# Tuning a minibinder interface on VapD

The target was the conserved region of virulence-associated protein D (VapD) from Coriobacteriia.

Target sequence: MIRPARSIRHHKAVNFDLRTNELRKAFGEPGRRKAYRQIGAFLSEHGFEHRQGSGYRSTSALTDLEAIVLASRLYETHEWLLDCTSTFDVTNIGEEYDMDAIVRRHARRLRQRSCI

Starting binder, 93 residues: SARLIKKINLSLNQYAEDIHDGRKYAKYGTLRDKKIVLDIMQVFLQKVLAQNKKDPSPDKKQIISEFKDLIKLLEKEIKIDKATNGGGDDDDN

Predicted starting complex, target first:
Amino acid sequence: MIRPARSIRHHKAVNFDLRTNELRKAFGEPGRRKAYRQIGAFLSEHGFEHRQGSGYRSTSALTDLEAIVLASRLYETHEWLLDCTSTFDVTNIGEEYDMDAIVRRHARRLRQRSCI
Amino acid sequence: SARLIKKINLSLNQYAEDIHDGRKYAKYGTLRDKKIVLDIMQVFLQKVLAQNKKDPSPDKKQIISEFKDLIKLLEKEIKIDKATNGGGDDDDN
């Protein structure tokens, strides 16, 4: 018996590491920068924004299949990835809270109330 | 793409969601995306077949049937798309 088939969407995080020696074979020097630029350009063109290092985050929530299809397109157009990736991870991003804003507001209210 | 999927252990509910989304690709997807989804569904089918062989259940058998039906639909739609565009489309490589 199949459960209700409702698409569940999450913002996706992409993190990847490339193999320096294999990149040198594919791109020459300085192959690493060119390779990361190509992946970054693809991800930015397809609704991801750069975060830190080689990390990317989708600007909208995606289904798992949408993310897998996008990764498949990346590998089809950049066949060198087959030899040059050590990791390529896609993970779901949970809810995020701006803890600094929340905590600061509370702390400021406490400080104000303790002043006469 | 098969390497990306290999590390995912999916629940039956996740497979059902993927089948639902896969039907949208069969109906509205480009030829390129239908081919990609077909490969993905074949990988998922093999994983569920292996799971059902170790621990048979009616729920797994139903998911297997749904995957098989979707795969047939995708193959049919790909054939139609190729026939419709057969003389006009370049090989993608």

The site combined the target's N-terminal loop, M1 to I8, with T63 and a helix running from D64 to T77. That helix offered hydrophobic L65, I68 and V69, followed by charged R73 and E76. Binder helix 2 lay across the loop and L65, helix 3 followed the target helix, and helix 4 met the N-terminus. All structures and changes in binding described here were predicted, not measured. Each variant was built on the best design so far, the incumbent, and compared with it.

## The N-terminal loop and the target helix

E17Q, in binder helix 2, was expected to be a much stronger binder and became the incumbent. The glutamate had only packed against target I8. In a shifted pose, glutamine kept that contact, hydrogen-bonded to the I8 backbone and reached target T63, while binder N13 bonded to the backbone of target A5 and R6. A neutral amide can both donate and accept hydrogen bonds, which probably suited this exposed backbone.

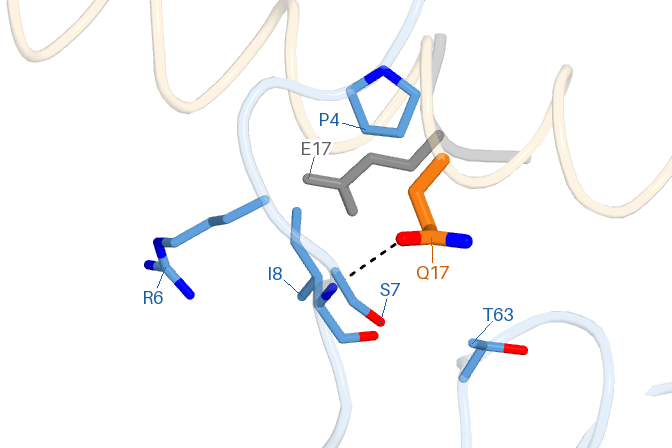
E17Q near target P4, R6, S7, I8 and T63, with the old side chain gray, the new one orange and target residues blue. Here and below, any dashes link polar atoms that lie close in one sampled model; the text counts only contacts that most of the models share.

With N13D/Q17E/D33N, the modelled interaction got weaker. D13 gave up the asparagine's hold on the target loop, E17 retained only packing against target I8, and N33 in helix 3 lost the salt bridge to target R73. Carboxylates may have been poor substitutes for amides along the loop, though the swaps were not separated here.

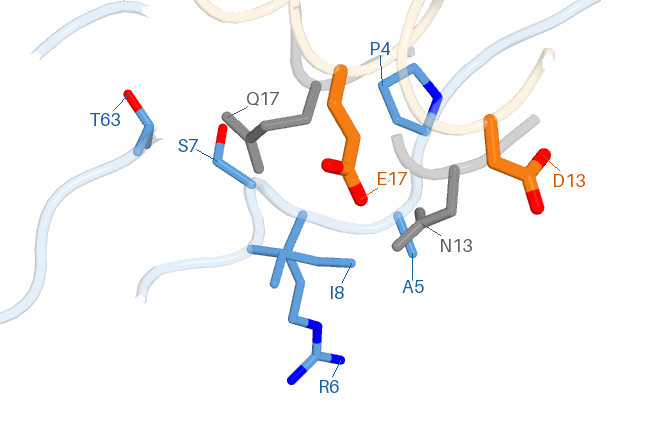
Q17E and N13D near target P4 to I8 and T63.

A16S/I36P/E66M was strongly disfavored by the calculation. No reliable pose emerged. In the incumbent, A16 had rested on target I2, R3 and P4, I36 on target V69, S72 and E76, and binder E66 on the target's N-terminus. Proline lacks the backbone NH that a helix needs, so disruption of helix 3 was one plausible cause.

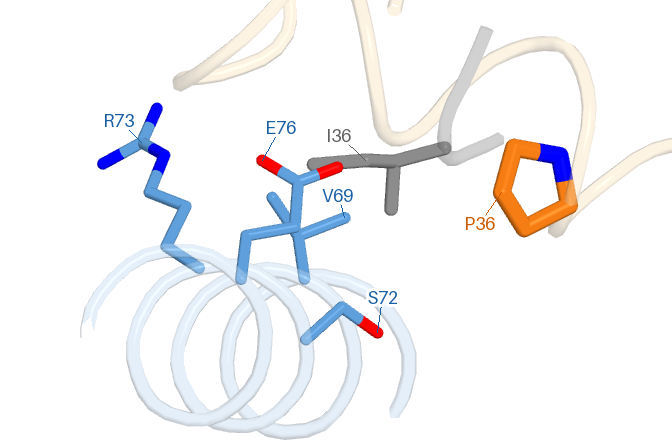
I36P, laid onto the earlier design's pose, with target V69, S72, R73 and E76.

D33N alone left predicted binding about the same, and the incumbent stayed. The salt bridge to target R73 gave way to a glancing contact. Binder N13 also left the loop, while binder D21 and K24 gained hydrogen bonds to target S7. The bridge appeared dispensable here, which suggested that the N13D/Q17E/D33N setback came mainly from its helix 2 swaps.

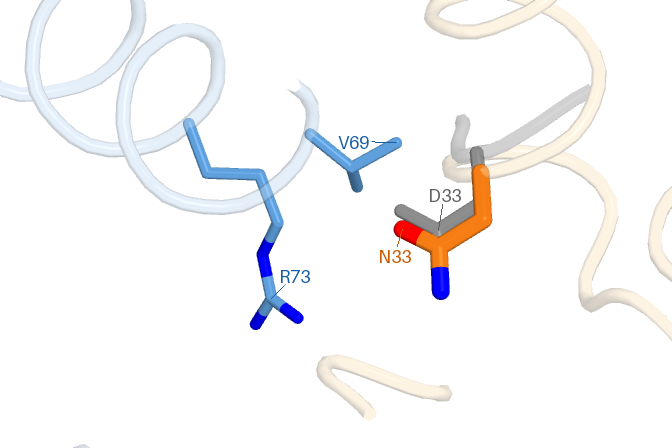
D33N beside target V69 and R73.

## Helices 2 and 4 around the target's N-terminus

The calculation favored N13A/Q62W, which became the incumbent, with Q17 retained. Alanine surrendered the backbone hydrogen bonds of N13 and merely grazed target M1. In helix 4, Q62 had touched target I2, whereas W62 packed against target M1 and R3. The pose shifted, bringing binder L12 onto target M1, Q17 onto target P4 and binder I8 onto target I68. The broad indole ring plausibly gave those long target side chains a surface to lie on, but neither swap was tested alone.

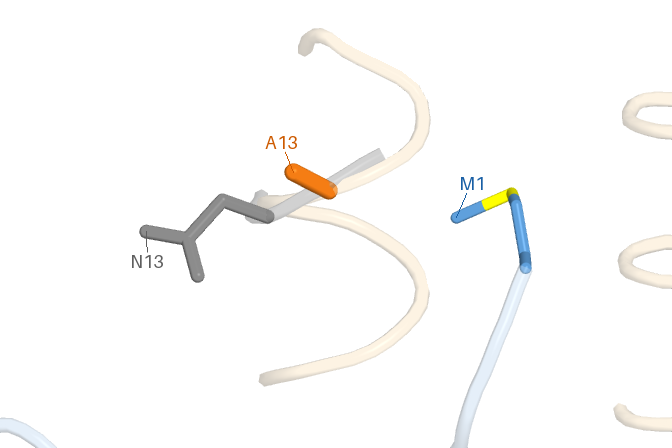
N13A near target M1, with the old binder laid onto the new pose.

Q17E/W62E was expected to be a far weaker binder. E62 made no lasting target contact, and the pose moved. E17 hydrogen-bonded to the backbone of target I8, but the glutamine's bond to target R6 and packing on P4 were gone. Glutamate could therefore bond to this loop too, although that was not enough in a variant lacking the tryptophan.

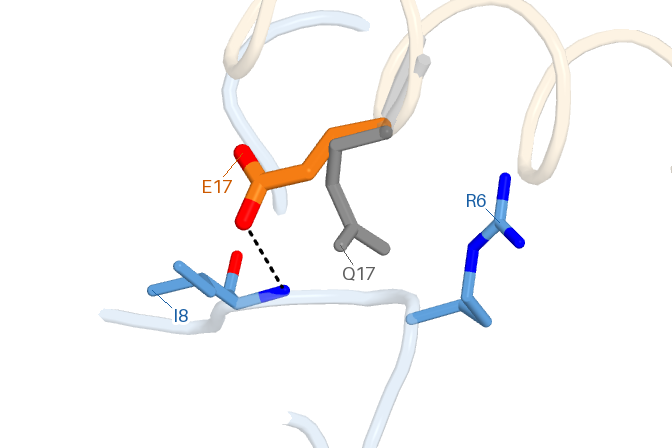
Q17E with target R6 and I8, the old binder laid onto the new pose.

The modelled interaction got much weaker with I8L/I36V/D59E. The complex could not be placed with confidence. Binder I8, in a loop, had packed on target I68, I36 on target V69 and E76, and D59 on target M1. Although each swap was chemically conservative, together they may have spoiled a close fit.

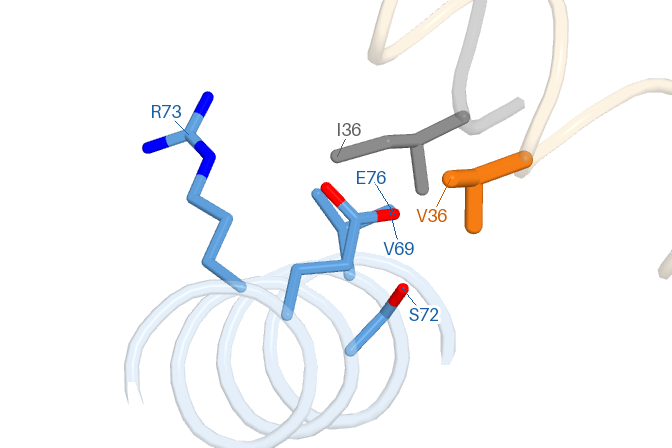
I36V facing target V69, S72, R73 and E76.

D33N/W62Q was also heavily disfavored by the calculation. N33 again lost the bridge to target R73, and Q62 only brushed target M1 and I2. As the pose shifted, binder L12 left target M1 and Q17 lost its bond to target R6. Since D33N had been neutral on the earlier incumbent, removal of the tryptophan was the likelier cause.

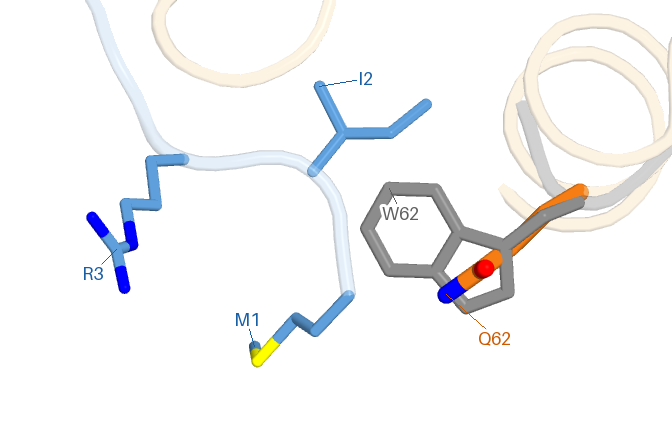
W62Q beside target M1, I2 and R3.

## Helix 3 and the hydrophobic patch

A13S/M41V/F44M made the modelled interaction much weaker. M41 had packed on target L65, which the shorter valine no longer held. M44, like F44, only skimmed target I68, and S13 lost the faint contact with target M1. The salt bridge from D33 and the bond from Q17 to target R6 also disappeared. Position 41 may have needed a long hydrophobic side chain, although this variant did not isolate it.

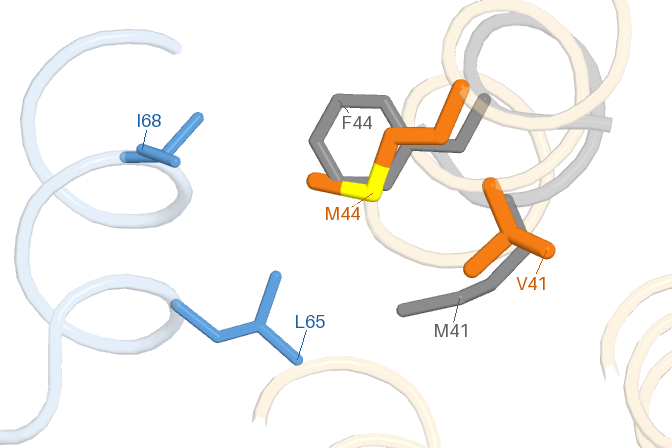
M41V and F44M opposite target L65 and I68.

## Charged and polar positions along the loop

The single swap E66V, in binder helix 4, was expected to give a much weaker binder. The glutamate had formed a salt bridge with target R3, and with valine no dependable pose was found. Valine cannot pair with arginine and is a poorer helix former, and either property could have mattered.

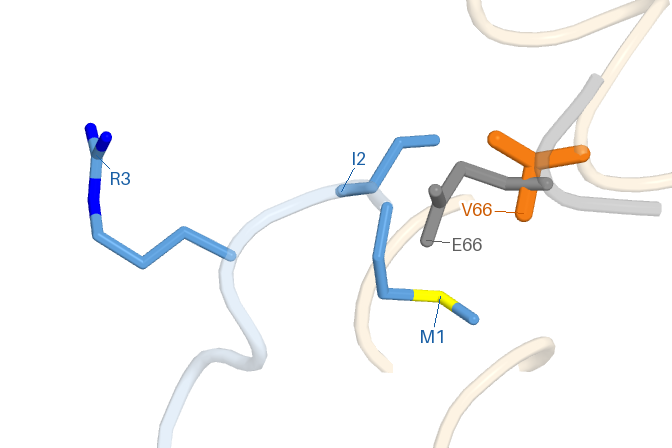
Binder E66V near target M1, I2 and R3.

W62K/E66Q was disfavored by the calculation. Neither new side chain held the target, so both the tryptophan's packing and the salt bridge to target R3 were lost. Binder Q14 gained a hydrogen bond to target D64. The penalty was smaller than for E66V, suggesting that the missing charge was not the whole explanation for the valine result.

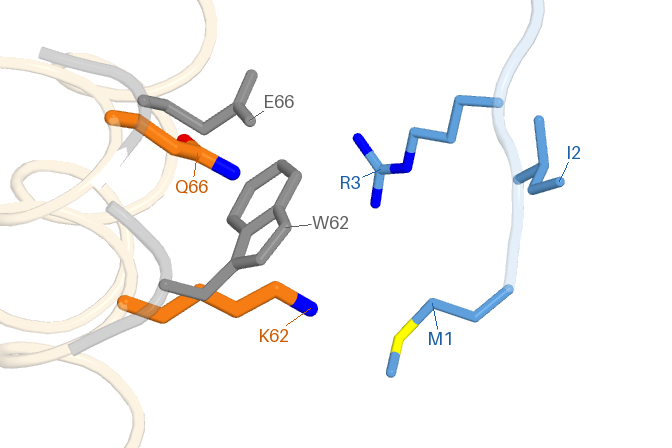
W62K and E66Q near target M1, I2 and R3.

With D21T in helix 2, the modelled interaction got far weaker. Threonine still packed on target T63 and L65 but lost the aspartate's hydrogen bond to target S7. Binder Q17 and H20 also lost their bonds to the loop backbone, and new contacts from binder D18 and F44 did not compensate. The aspartate probably helped tether the loop beside the target helix.

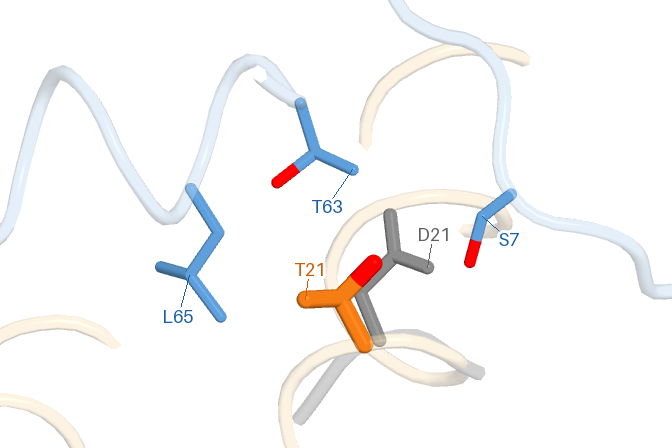
D21T among target S7, T63 and L65.

R3W/R23N was expected to be a much weaker binder. Binder R3, in helix 1, had no persistent target contact, and tryptophan only grazed target Y75. N23 removed a positive charge that had sat close to target R3. Yet the pose shifted, and Q17 and H20 lost their bonds to the loop. The contacts at the swapped positions did not explain so large a drop.

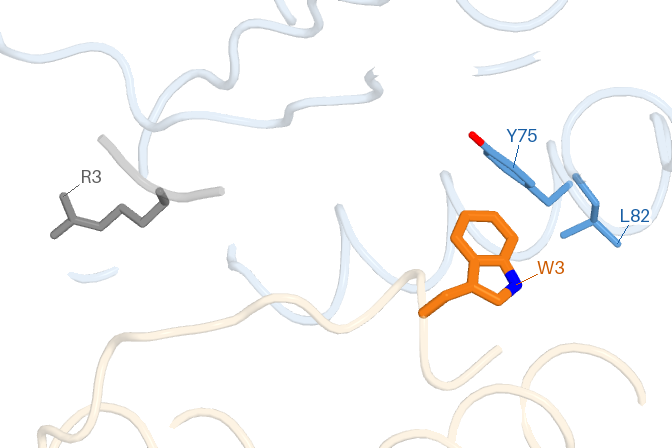
Binder R3W with target Y75 and L82, the old binder laid onto the new pose.

A13S/R23H made no appreciable difference to predicted binding and was not kept. Serine brushed target M1 as alanine had. H23 removed the like-charge pairing with target R3, while binder H20 lost its packing on target A5. Relieving that repulsion brought no evident net benefit. The tolerance of S13 also pointed to the helix 3 swaps as the trouble in A13S/M41V/F44M.

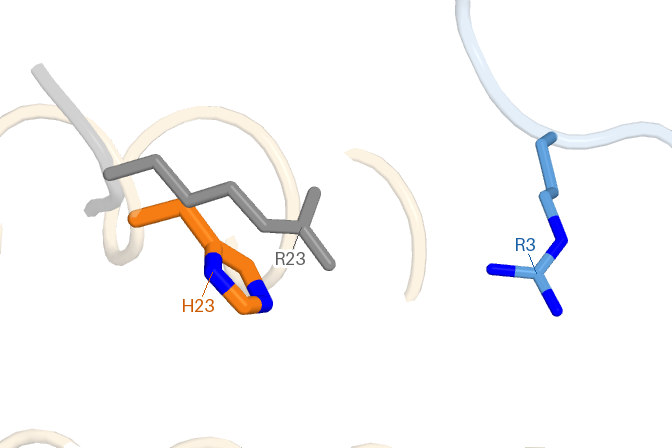
R23H beside target R3.

The calculation disfavored A16I. Isoleucine packed on target P4 just as alanine had, but the pose moved. Binder Q17 lost both P4 and its bond to target R6, and L12 left target M1. The bulkier side chain probably kept helix 2 from seating as closely against the loop.

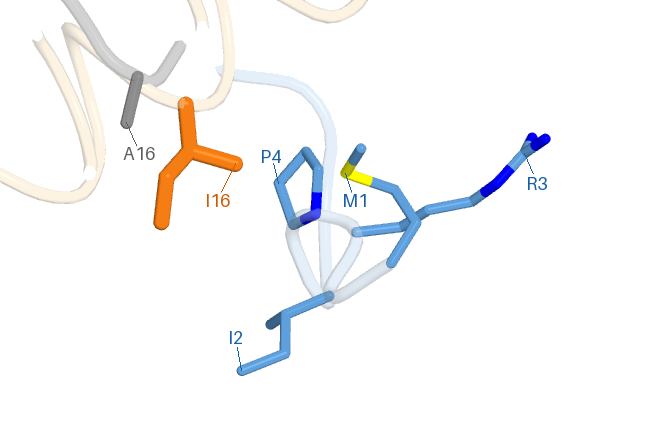
A16I against target M1, I2, R3 and P4.

## The two ends of the target helix

Predicted binding was essentially unchanged by I5V/R32W, so the incumbent stood. V5 in helix 1 made only faint contact with target I68 and S72. R32 in helix 3 had paired with target E76 while lying against the like-charged R73. Tryptophan packed on target R73 and T77 and hydrogen-bonded to E76. Trading a salt bridge and a repulsion for neutral contacts may have roughly balanced out.

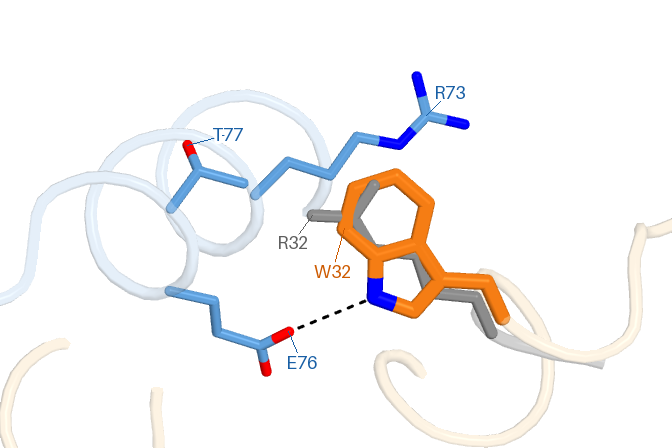
R32W with target R73, E76 and T77.

K6G/D18H/D59A was expected to be a stronger binder and became the incumbent. D18 in helix 2 had scarcely reached target D64 and L65, whereas histidine packed against both. Position 6 had no steady target contact before or after, A59 loosened the contact with target M1, and binder I8 left target I68. Replacing an acid near target D64 with a ring that could pack was a plausible source of the gain, but it was not isolated.

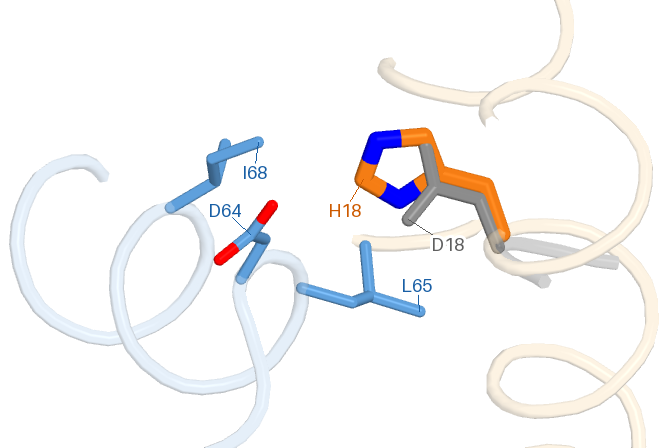
D18H beside target D64, L65 and I68.

## What the target wants

The best design overall carried K6G/N13A/E17Q/D18H/D59A/Q62W. It had a confidently modelled interface and was expected to be a much stronger binder than the start.

Final sequence: SARLIGKINLSLAQYAQHIHDGRKYAKYGTLRDKKIVLDIMQVFLQKVLAQNKKDPSPAKKWIISEFKDLIKLLEKEIKIDKATNGGGDDDDN

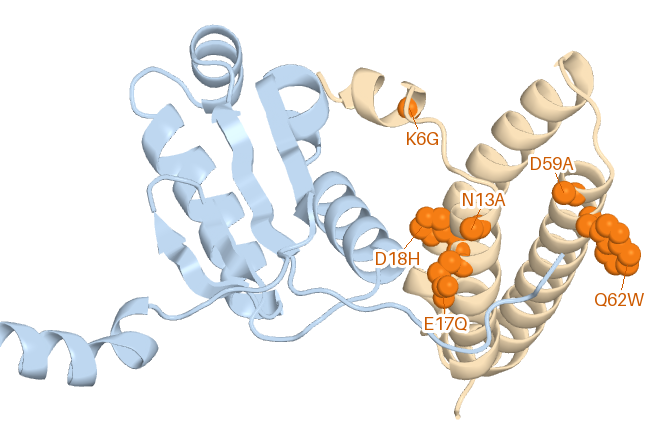
The final complex, with the target pale blue, the binder pale orange and side chains that differ from the start as orange spheres.

Along the target's N-terminal loop, the predictions favored a small side chain at binder position 16, a neutral amide at 17 for the backbone, and aspartate at 21 for target S7. At the N-terminus itself, they favored glutamate at 66 opposite target R3 and, on evidence from combined swaps, a large aromatic at 62 against target M1.

On the target helix, the favored designs covered L65, I68 and V69 with binder Y25, I36, I40 and M41, though none of these was varied alone. Histidine at 18, beside target D64 and L65, belonged to the best combination. The salt bridges from positions 32 and 33 appeared replaceable.

The predictions argued against glutamate at 17, extra bulk at 16, threonine at 21 and valine at 66. More tentatively, they disfavored polar replacements for W62, proline in helix 3 and shorter side chains at 36 and 41. Many disfavored variants lost the bond from Q17 to the target R6 backbone even when the swaps lay elsewhere, so the modelled fit of the whole loop was worth checking after every swap.